# Exploring a nanobody interface with an archaeal AsnC/Lrp protein

The target was an archaeal protein containing the ligand binding domain of the AsnC/Lrp transcription regulators.

Target sequence: MRRLELMELSGSVKAVLHLFVESGKLEDVCERLAKLPQTLDVYEVTGEYDIIAIIAVSSVEELRKFTSKVLPSVEGVKSSVTSVILHTHKRNGVETWE

Starting nanobody, numbered sequentially along the chain: QVQLQESGGGLVQAGGSLRLSCAASGSTFSIVWMGWYRQAPGKEREQVAGIWINGRTYYADSVKGRFTISRDNDTVYLQMNSLKPEDTAVYYCAALVNDYSRRGDLRFYWGQGTQVTVSS

Predicted structure:
């Protein structure tokens, strides 16, 4: 793998999923999400939504496929909102330059 | 709902230039990404170029250095220089949109396509 190709990988797309799930389906949905190769993090949360997940895909086309095909295949999801991460200012307690 | 309208396609000699435009219209939306895809007869649709709301761009290897994507509000442009016969395709505008009429759901929209034909 050439160093220039590694530098070009910075074009990946990350997004925050906000999920509301059907009663009794929370554990099943979390387990299913955690097994998806696109998922970086899955959190059970309080508030308006039941789950927050962080996903990463290689392109906008892959994001489209994820939201239109992969995510709907997860039984128990009542609704979802996807927010694209435009820039990461700090991650895991460390500020980022990009 | 969001509608995308392409313009600027046509017939051009190899080595020539075209500029495609795509305007987004509709109510209560925020466009976070716009881009161009193309589909030649008998081939799968492929992404040509894209631009995020923060200005970051993408180009397919086959068009790097020849095509330039730019954006002004809800209109995206594709400047195509040094055109080759293999660039002949229907070009589709696409947009990734937060549609506030649908509770801010993230949606993907397509334009109707515009024909680009490059003769040798």
């Amino acid at each position: 793998m050439r160093r220039l190709e590694l530098m070009e990988l910075s074009g990946s797309v990350k997004a925050v999923l906000h999920l509301f799930v059907e009663s009794g389906k929370l554990e099943d949905v979390c387990e299913r999400l955690a097994k998806l190769p696109q998922t970086l993090d899955v959190y059970e949360v309080t508030g308006e939504y039941d789950i927050i997940a962080i996903i990463a895909v290689s392109s906008v086309e892959e994001l489209r496929k994820f939201t239109s095909k992969v995510l709907p295949s997860v039984e128990g999801v009542k609704s979802s909102v996807t927010s694209v991460i435009l820039h990461t200012h700090k991650r895991n307690g460390v500020e980022t330059w990009e | 709902q969001v509608q995308l309208q392409e313009s600027g396609g046509g017939l051009v000699q190899a080595g020539g230039s075209l500029r495609l435009s795509c305007a987004a219209s509709g109510s209560t939306f925020s466009i976070v990404w716009m881009g161009w895809y193309r589909q030649a007869p008998g081939k799968e649709r492929e992404q040509v170029a894209g631009i995020w709301i923060n200005g970051r761009t993408y180009y397919a290897d086959s068009v790097k250095g020849r095509f330039t994507i730019s954006r002004d509000n809800d209109t995206v442009y594709l400047q195509m220089n040094s055109l080759k016969p293999e660039d002949t395709a229907v070009y589709y505008c696409a947009a990734l949109v937060n549609d506030y009429s649908r509770r801010g759901d993230l949606r993907f929209y397509w334009g109707q396509g515009t024909q680009v034909t490059v003769s040798s």

All structures here were computed rather than measured, so read every effect on binding as a prediction.

## The binder's CDR loops

The first variant, L96E in CDR3, ranked lower than the starting design. It replaced a hydrophobic side chain with a charged one, but neither design could be placed reliably on the target, so no contact explained the drop.

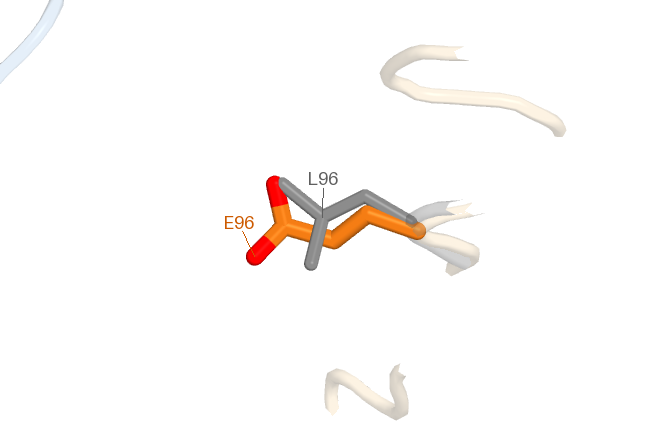
L96E, with no target residue near enough to draw; close-ups show the old side chain in gray, the new one in orange and target residues in blue. In every panel, a dashed line is a polar contact in that particular model; some don't hold up in repeat predictions, and the text doesn't count them.

G104R+L106D+F108Y, also in CDR3, was predicted to bind more weakly than the start. The mutations made the loop more polar and removed a flexible glycine, and the binding geometry remained uncertain.

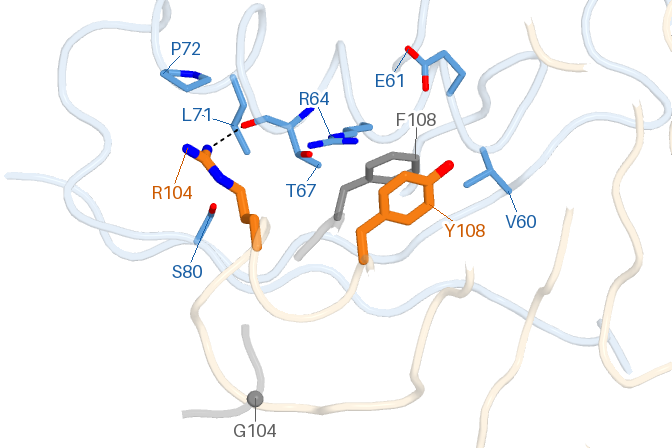
F108Y and G104R with target residues V60, E61, R64, L71 and P72.

With G104D+L106Y, the design ranked lower. CDR3 gained an acid and traded leucine for a larger aromatic ring, again without a dependable pose to interpret.

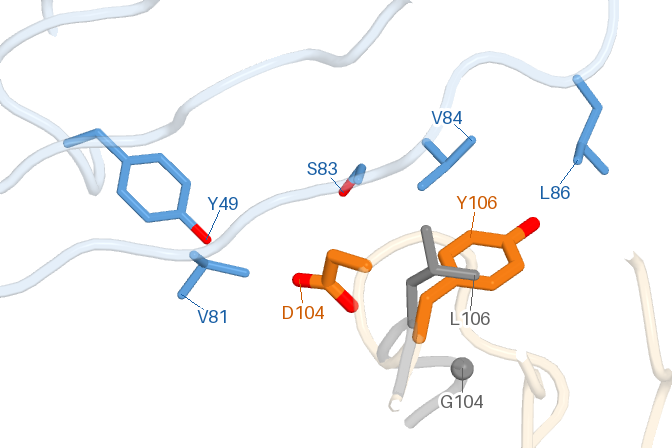
L106Y and G104D with target residues Y49, V81, V84 and L86.

W33N+W52S, in CDR1 and CDR2, was predicted to bind more weakly. Exchanging tryptophans for small polar residues may have removed useful hydrophobic surface, although the models were too uncertain to show this.

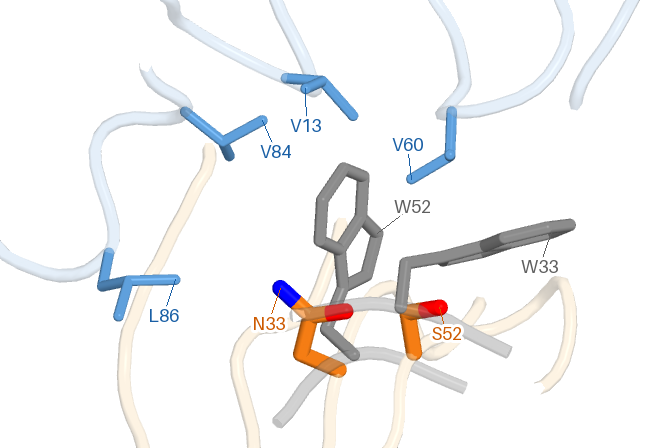
W33N and W52S with target residues V13, V60, V84 and L86.

R103L left the ranking about the same. Removing this CDR3 charge did nothing to settle the binder's placement, and the mutation was not kept.

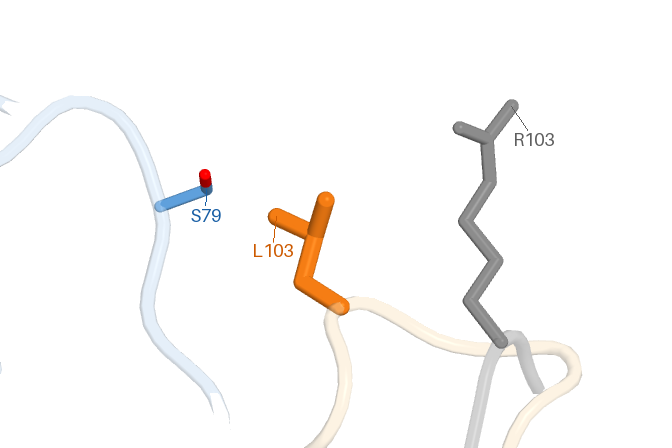
R103L with target residue S79.

G104R+D105E ranked below the start, which remained the running best. It added a positive charge to CDR3 and lengthened the neighboring acid, but gave no trustworthy contacts to account for the result.

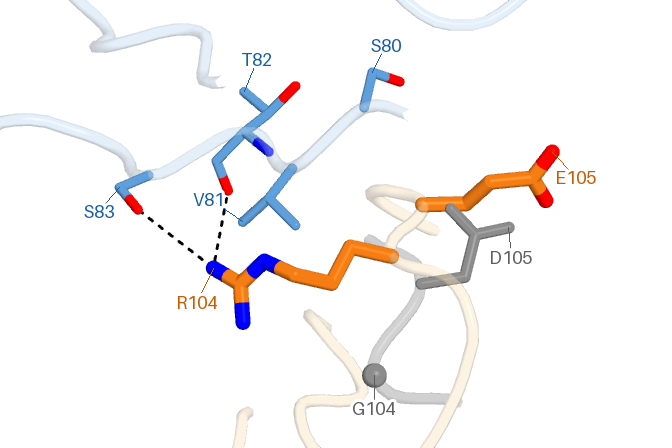
G104R and D105E with target residues S80, V81, T82 and S83.

## CDR2, CDR3 and the surface around target V60 and V84

W52F+L96M was predicted to bind far more tightly and became the running best. The nanobody now adopted a well-defined pose. Its F52, in CDR2, rested against target V13 and V60, while M96, in CDR3, lay against target V60, L63 and V84.

These target side chains formed a hydrophobic patch spanning helix and strand. A smaller aromatic ring and a flexible, unbranched methionine plausibly fitted it better than the original pair. Because the mutations arrived together, neither could be credited alone.

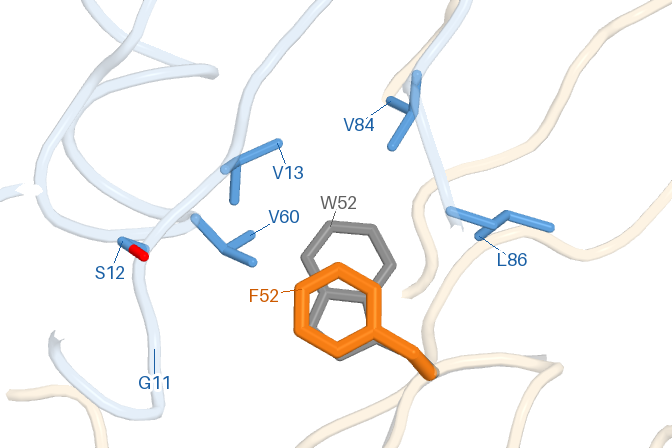
W52F with target residues V13, V60, V84 and L86.

F52Y ranked lower than this new running best. Where phenylalanine had packed against target V13 and V60, tyrosine only grazed them, along with V84 and L86. Binder R56 also lost its hydrogen bond to the target S10 backbone, and binder Y58 its packing against target G11. Tyrosine differs by just a hydroxyl, which suggested that this patch had little tolerance for added polarity or length.

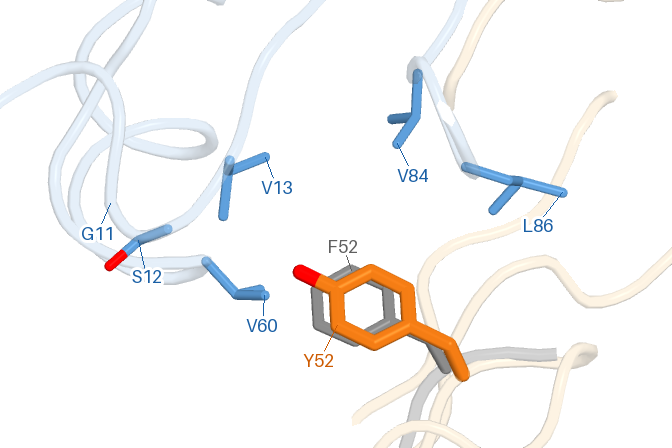
F52Y with target residues G11, V13, V60, V84 and L86.

## CDR3 and the target strand around T82

N98H+R103F+F108M was predicted to bind more weakly than the running best. Binder H98, like the asparagine before it, only brushed target T82. F103 replaced arginine's light contact with target S79 and V81 with packing against P72, V77, K78 and S79. M108 kept the contact with target R64 and added V60.

The pose also shifted. Binder R45 gained a salt bridge to target E61, and binder F52 and N54 settled against target L86. In exchange, binder V32 left target V84, and binder Y37 and R56 lost their hydrogen bonds to target E61 and the S10 backbone, respectively. The losses may have outweighed the gains: extra local packing need not improve the whole interface.

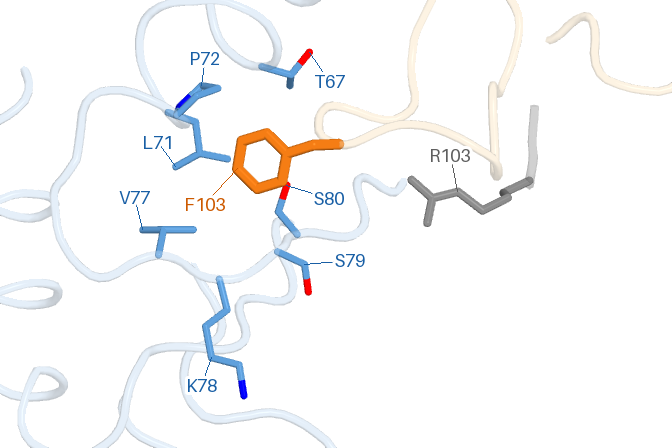
R103F with target residues P72, V77, K78 and S79.

N98Y+D105E+F108R ranked far lower. Previously, binder N98 had sat near target T82, D105 had hydrogen-bonded to that residue's backbone, and F108 had leaned on target R64. The variant had no reliable pose. Placing an arginine beside target R64 could have caused repulsion, but either of the other mutations might also have been responsible.

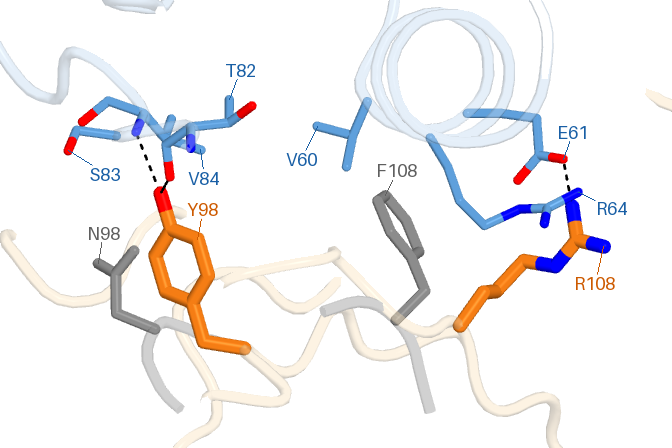
F108R and N98Y with target residues V60, E61, R64, T82 and V84.

On its own, N98D was predicted to bind far more weakly, and the pose became uncertain. Binder N98 had made only marginal contact with target T82, so the contacts gave little warning. Aspartate has nearly the same shape as asparagine, but its side chain is charged and cannot donate a hydrogen bond, which may have been costly beside the strand's backbone.

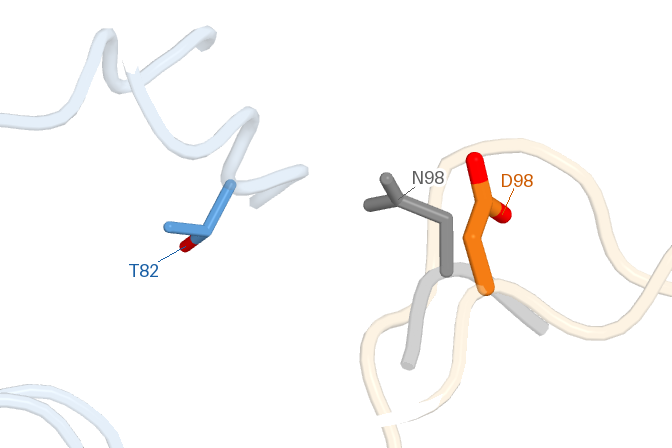
N98D with target residue T82.

G104E ranked about level with the running best and was not carried forward. Glycine had lightly touched target V81 and T82, and glutamate merely skimmed V81. Elsewhere, binder Q47 and D105 gained hydrogen bonds to the target E61 backbone and S80, respectively, and binder R103 formed a salt bridge with target E48. These gains may have been offset as binder V32 lost target V84 and binder R56 lost target S10.

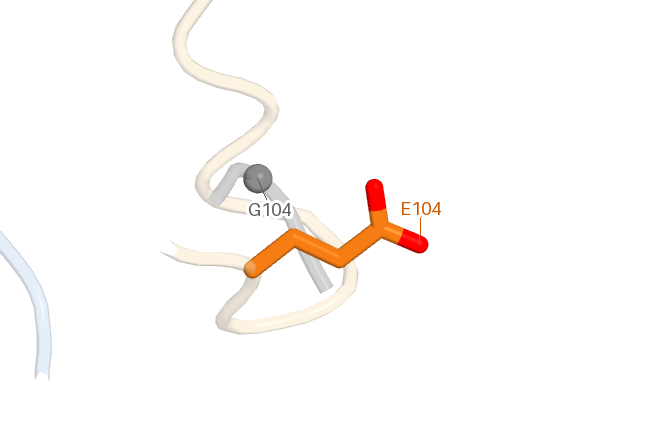
G104E, with no target residue near enough to draw.

## CDR2 near the target loops, and CDR3 alongside

Y58L, in CDR2, was predicted to bind more weakly. The tyrosine had lain against target G11, whereas leucine found no lasting partner. A flat ring may have suited the exposed backbone at glycine better than a branched side chain did. A new hydrogen bond from binder Q47 to the target E61 backbone, and packing of binder F52 against target L86, evidently did not compensate.

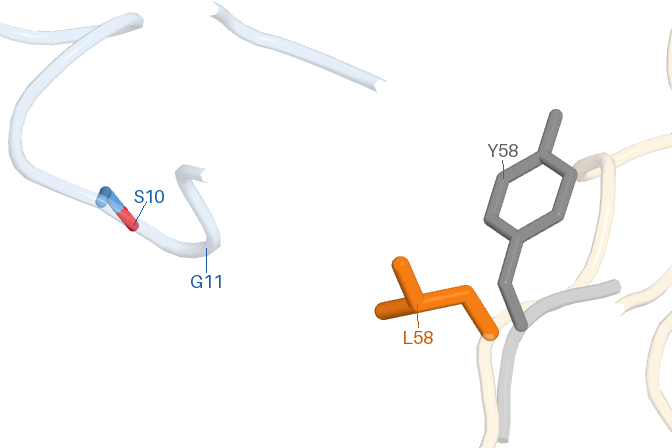
Y58L with target residues S10 and G11.

N54K+Y58R+M96V ranked far below the running best and could no longer be placed with confidence. Binder N54 had hydrogen-bonded to the target L86 backbone, Y58 had covered target G11, and M96 had reached target V60, L63 and V84. Valine may have been too short for that patch, but its effect could not be separated from that of the new CDR2 charges.

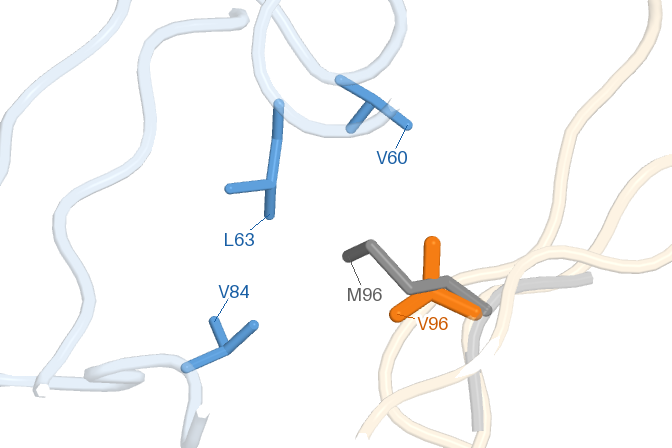
M96V, overlaid on the earlier pose, with target residues V60, L63 and V84.

The variant F52H+T57A was predicted to bind far more weakly, and it lacked a dependable pose. Binder T57 had only grazed target S10, while F52 had pressed against target V13 and V60. A polar histidine facing those valines was a plausible cause, consistent with F52Y, though T57A may have contributed.

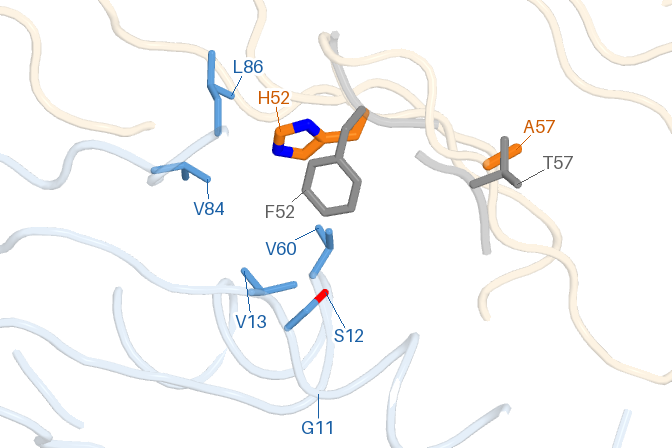
F52H and T57A with target residues G11, S12, V13 and V60.

## Binder positions 58, 103 and 104

Y58N+R103W+G104F ranked higher and took over as the running best. Binder N58 gave up the tyrosine's contact with target G11. W103 packed against target S79, which arginine had only brushed, and formed a backbone-to-backbone hydrogen bond with S80. Where glycine had skimmed target V81 and T82, F104 nestled against L71, P72, V77 and S80.

Binder Q47 also bonded to the target E61 backbone, and binder F52 and N54 packed against target L86. Binder V32, F52 and R56 lost their contacts with target V84, V13 and S10, respectively. Covering the largely hydrophobic patch around target L71 may have outweighed these losses, although this variant isolated none of its mutations.

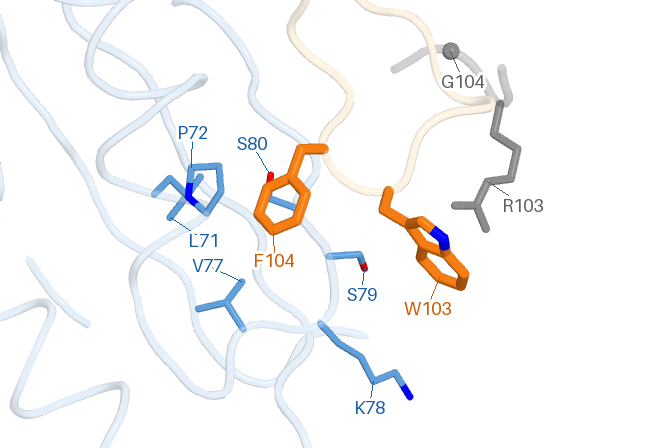
G104F and R103W with target residues L71, P72, V77, K78, S79 and S80.

W103R, a return to the original residue, was predicted to bind more tightly still and was kept. Arginine preserved tryptophan's packing against target S79 and the backbone pairing with S80. It added packing against target K78 and hydrogen bonds to the V77 and K78 backbones. Its long chain and hydrogen-donating tip probably suited the exposed strand better. The reversion also showed that the previous gain had not required tryptophan, pointing instead to Y58N+G104F.

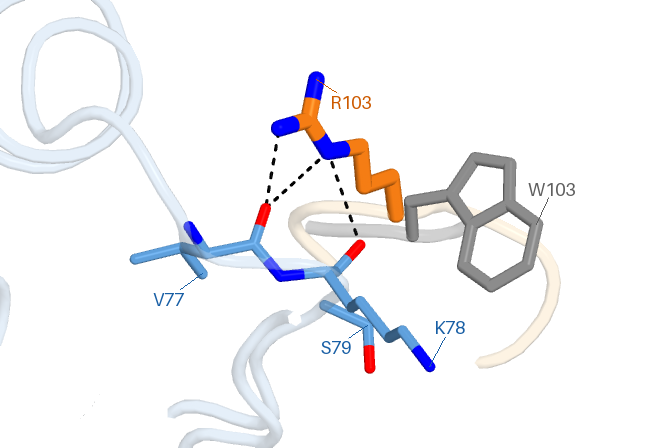
W103R with target residues V77, K78 and S79.

## The whole interface

The best design overall carried W52F+Y58N+L96M+G104F. It ranked far higher than the start and had a confidently modeled interface.

Final sequence: QVQLQESGGGLVQAGGSLRLSCAASGSTFSIVWMGWYRQAPGKEREQVAGIFINGRTNYADSVKGRFTISRDNDTVYLQMNSLKPEDTAVYYCAAMVNDYSRRFDLRFYWGQGTQVTVSS

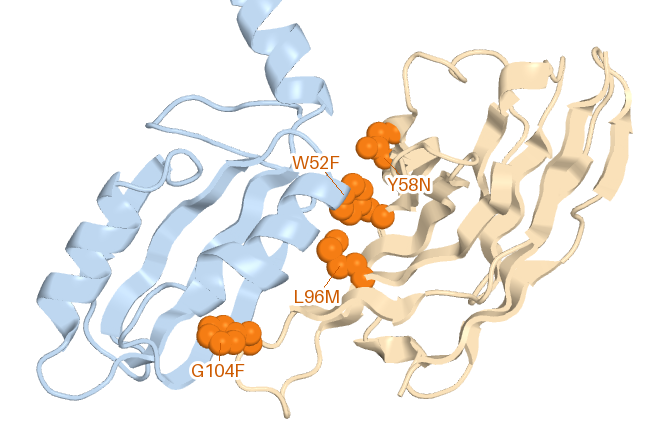
The final complex, with the target in pale blue, the binder in pale orange and side chains that differ from the start as orange spheres.

The predictions favored hydrophobic side chains over two parts of this target. On one, binder F52 covered target V13, V60 and L86, and binder M96 met target L63 and V84, supported by binder W33, I53 and L106. On the other, binder F104 lay against target L71, P72 and V77. Along the helix, binder F108 and W110 packed against target R64, while framework Y37 and Q47 hydrogen-bonded to target E61.

Along target V77 to T82, the models favored partners for the backbone. Binder R103 bonded to target V77, K78 and S80, binder D105 to target S80 and T82, and binder N98 to target T82.

The preferred combination was therefore phenylalanine at binder positions 52 and 104, methionine at 96, neutral asparagine at 98 and arginine at 103. The predictions argued against a polar ring at 52, an acid at 96 or 98, and leucine in place of tyrosine at 58. Less certainly, since these changes were tested only in combinations, they also disfavored shortening the side chain at 96, lengthening D105 or putting a charge at 106 or 108.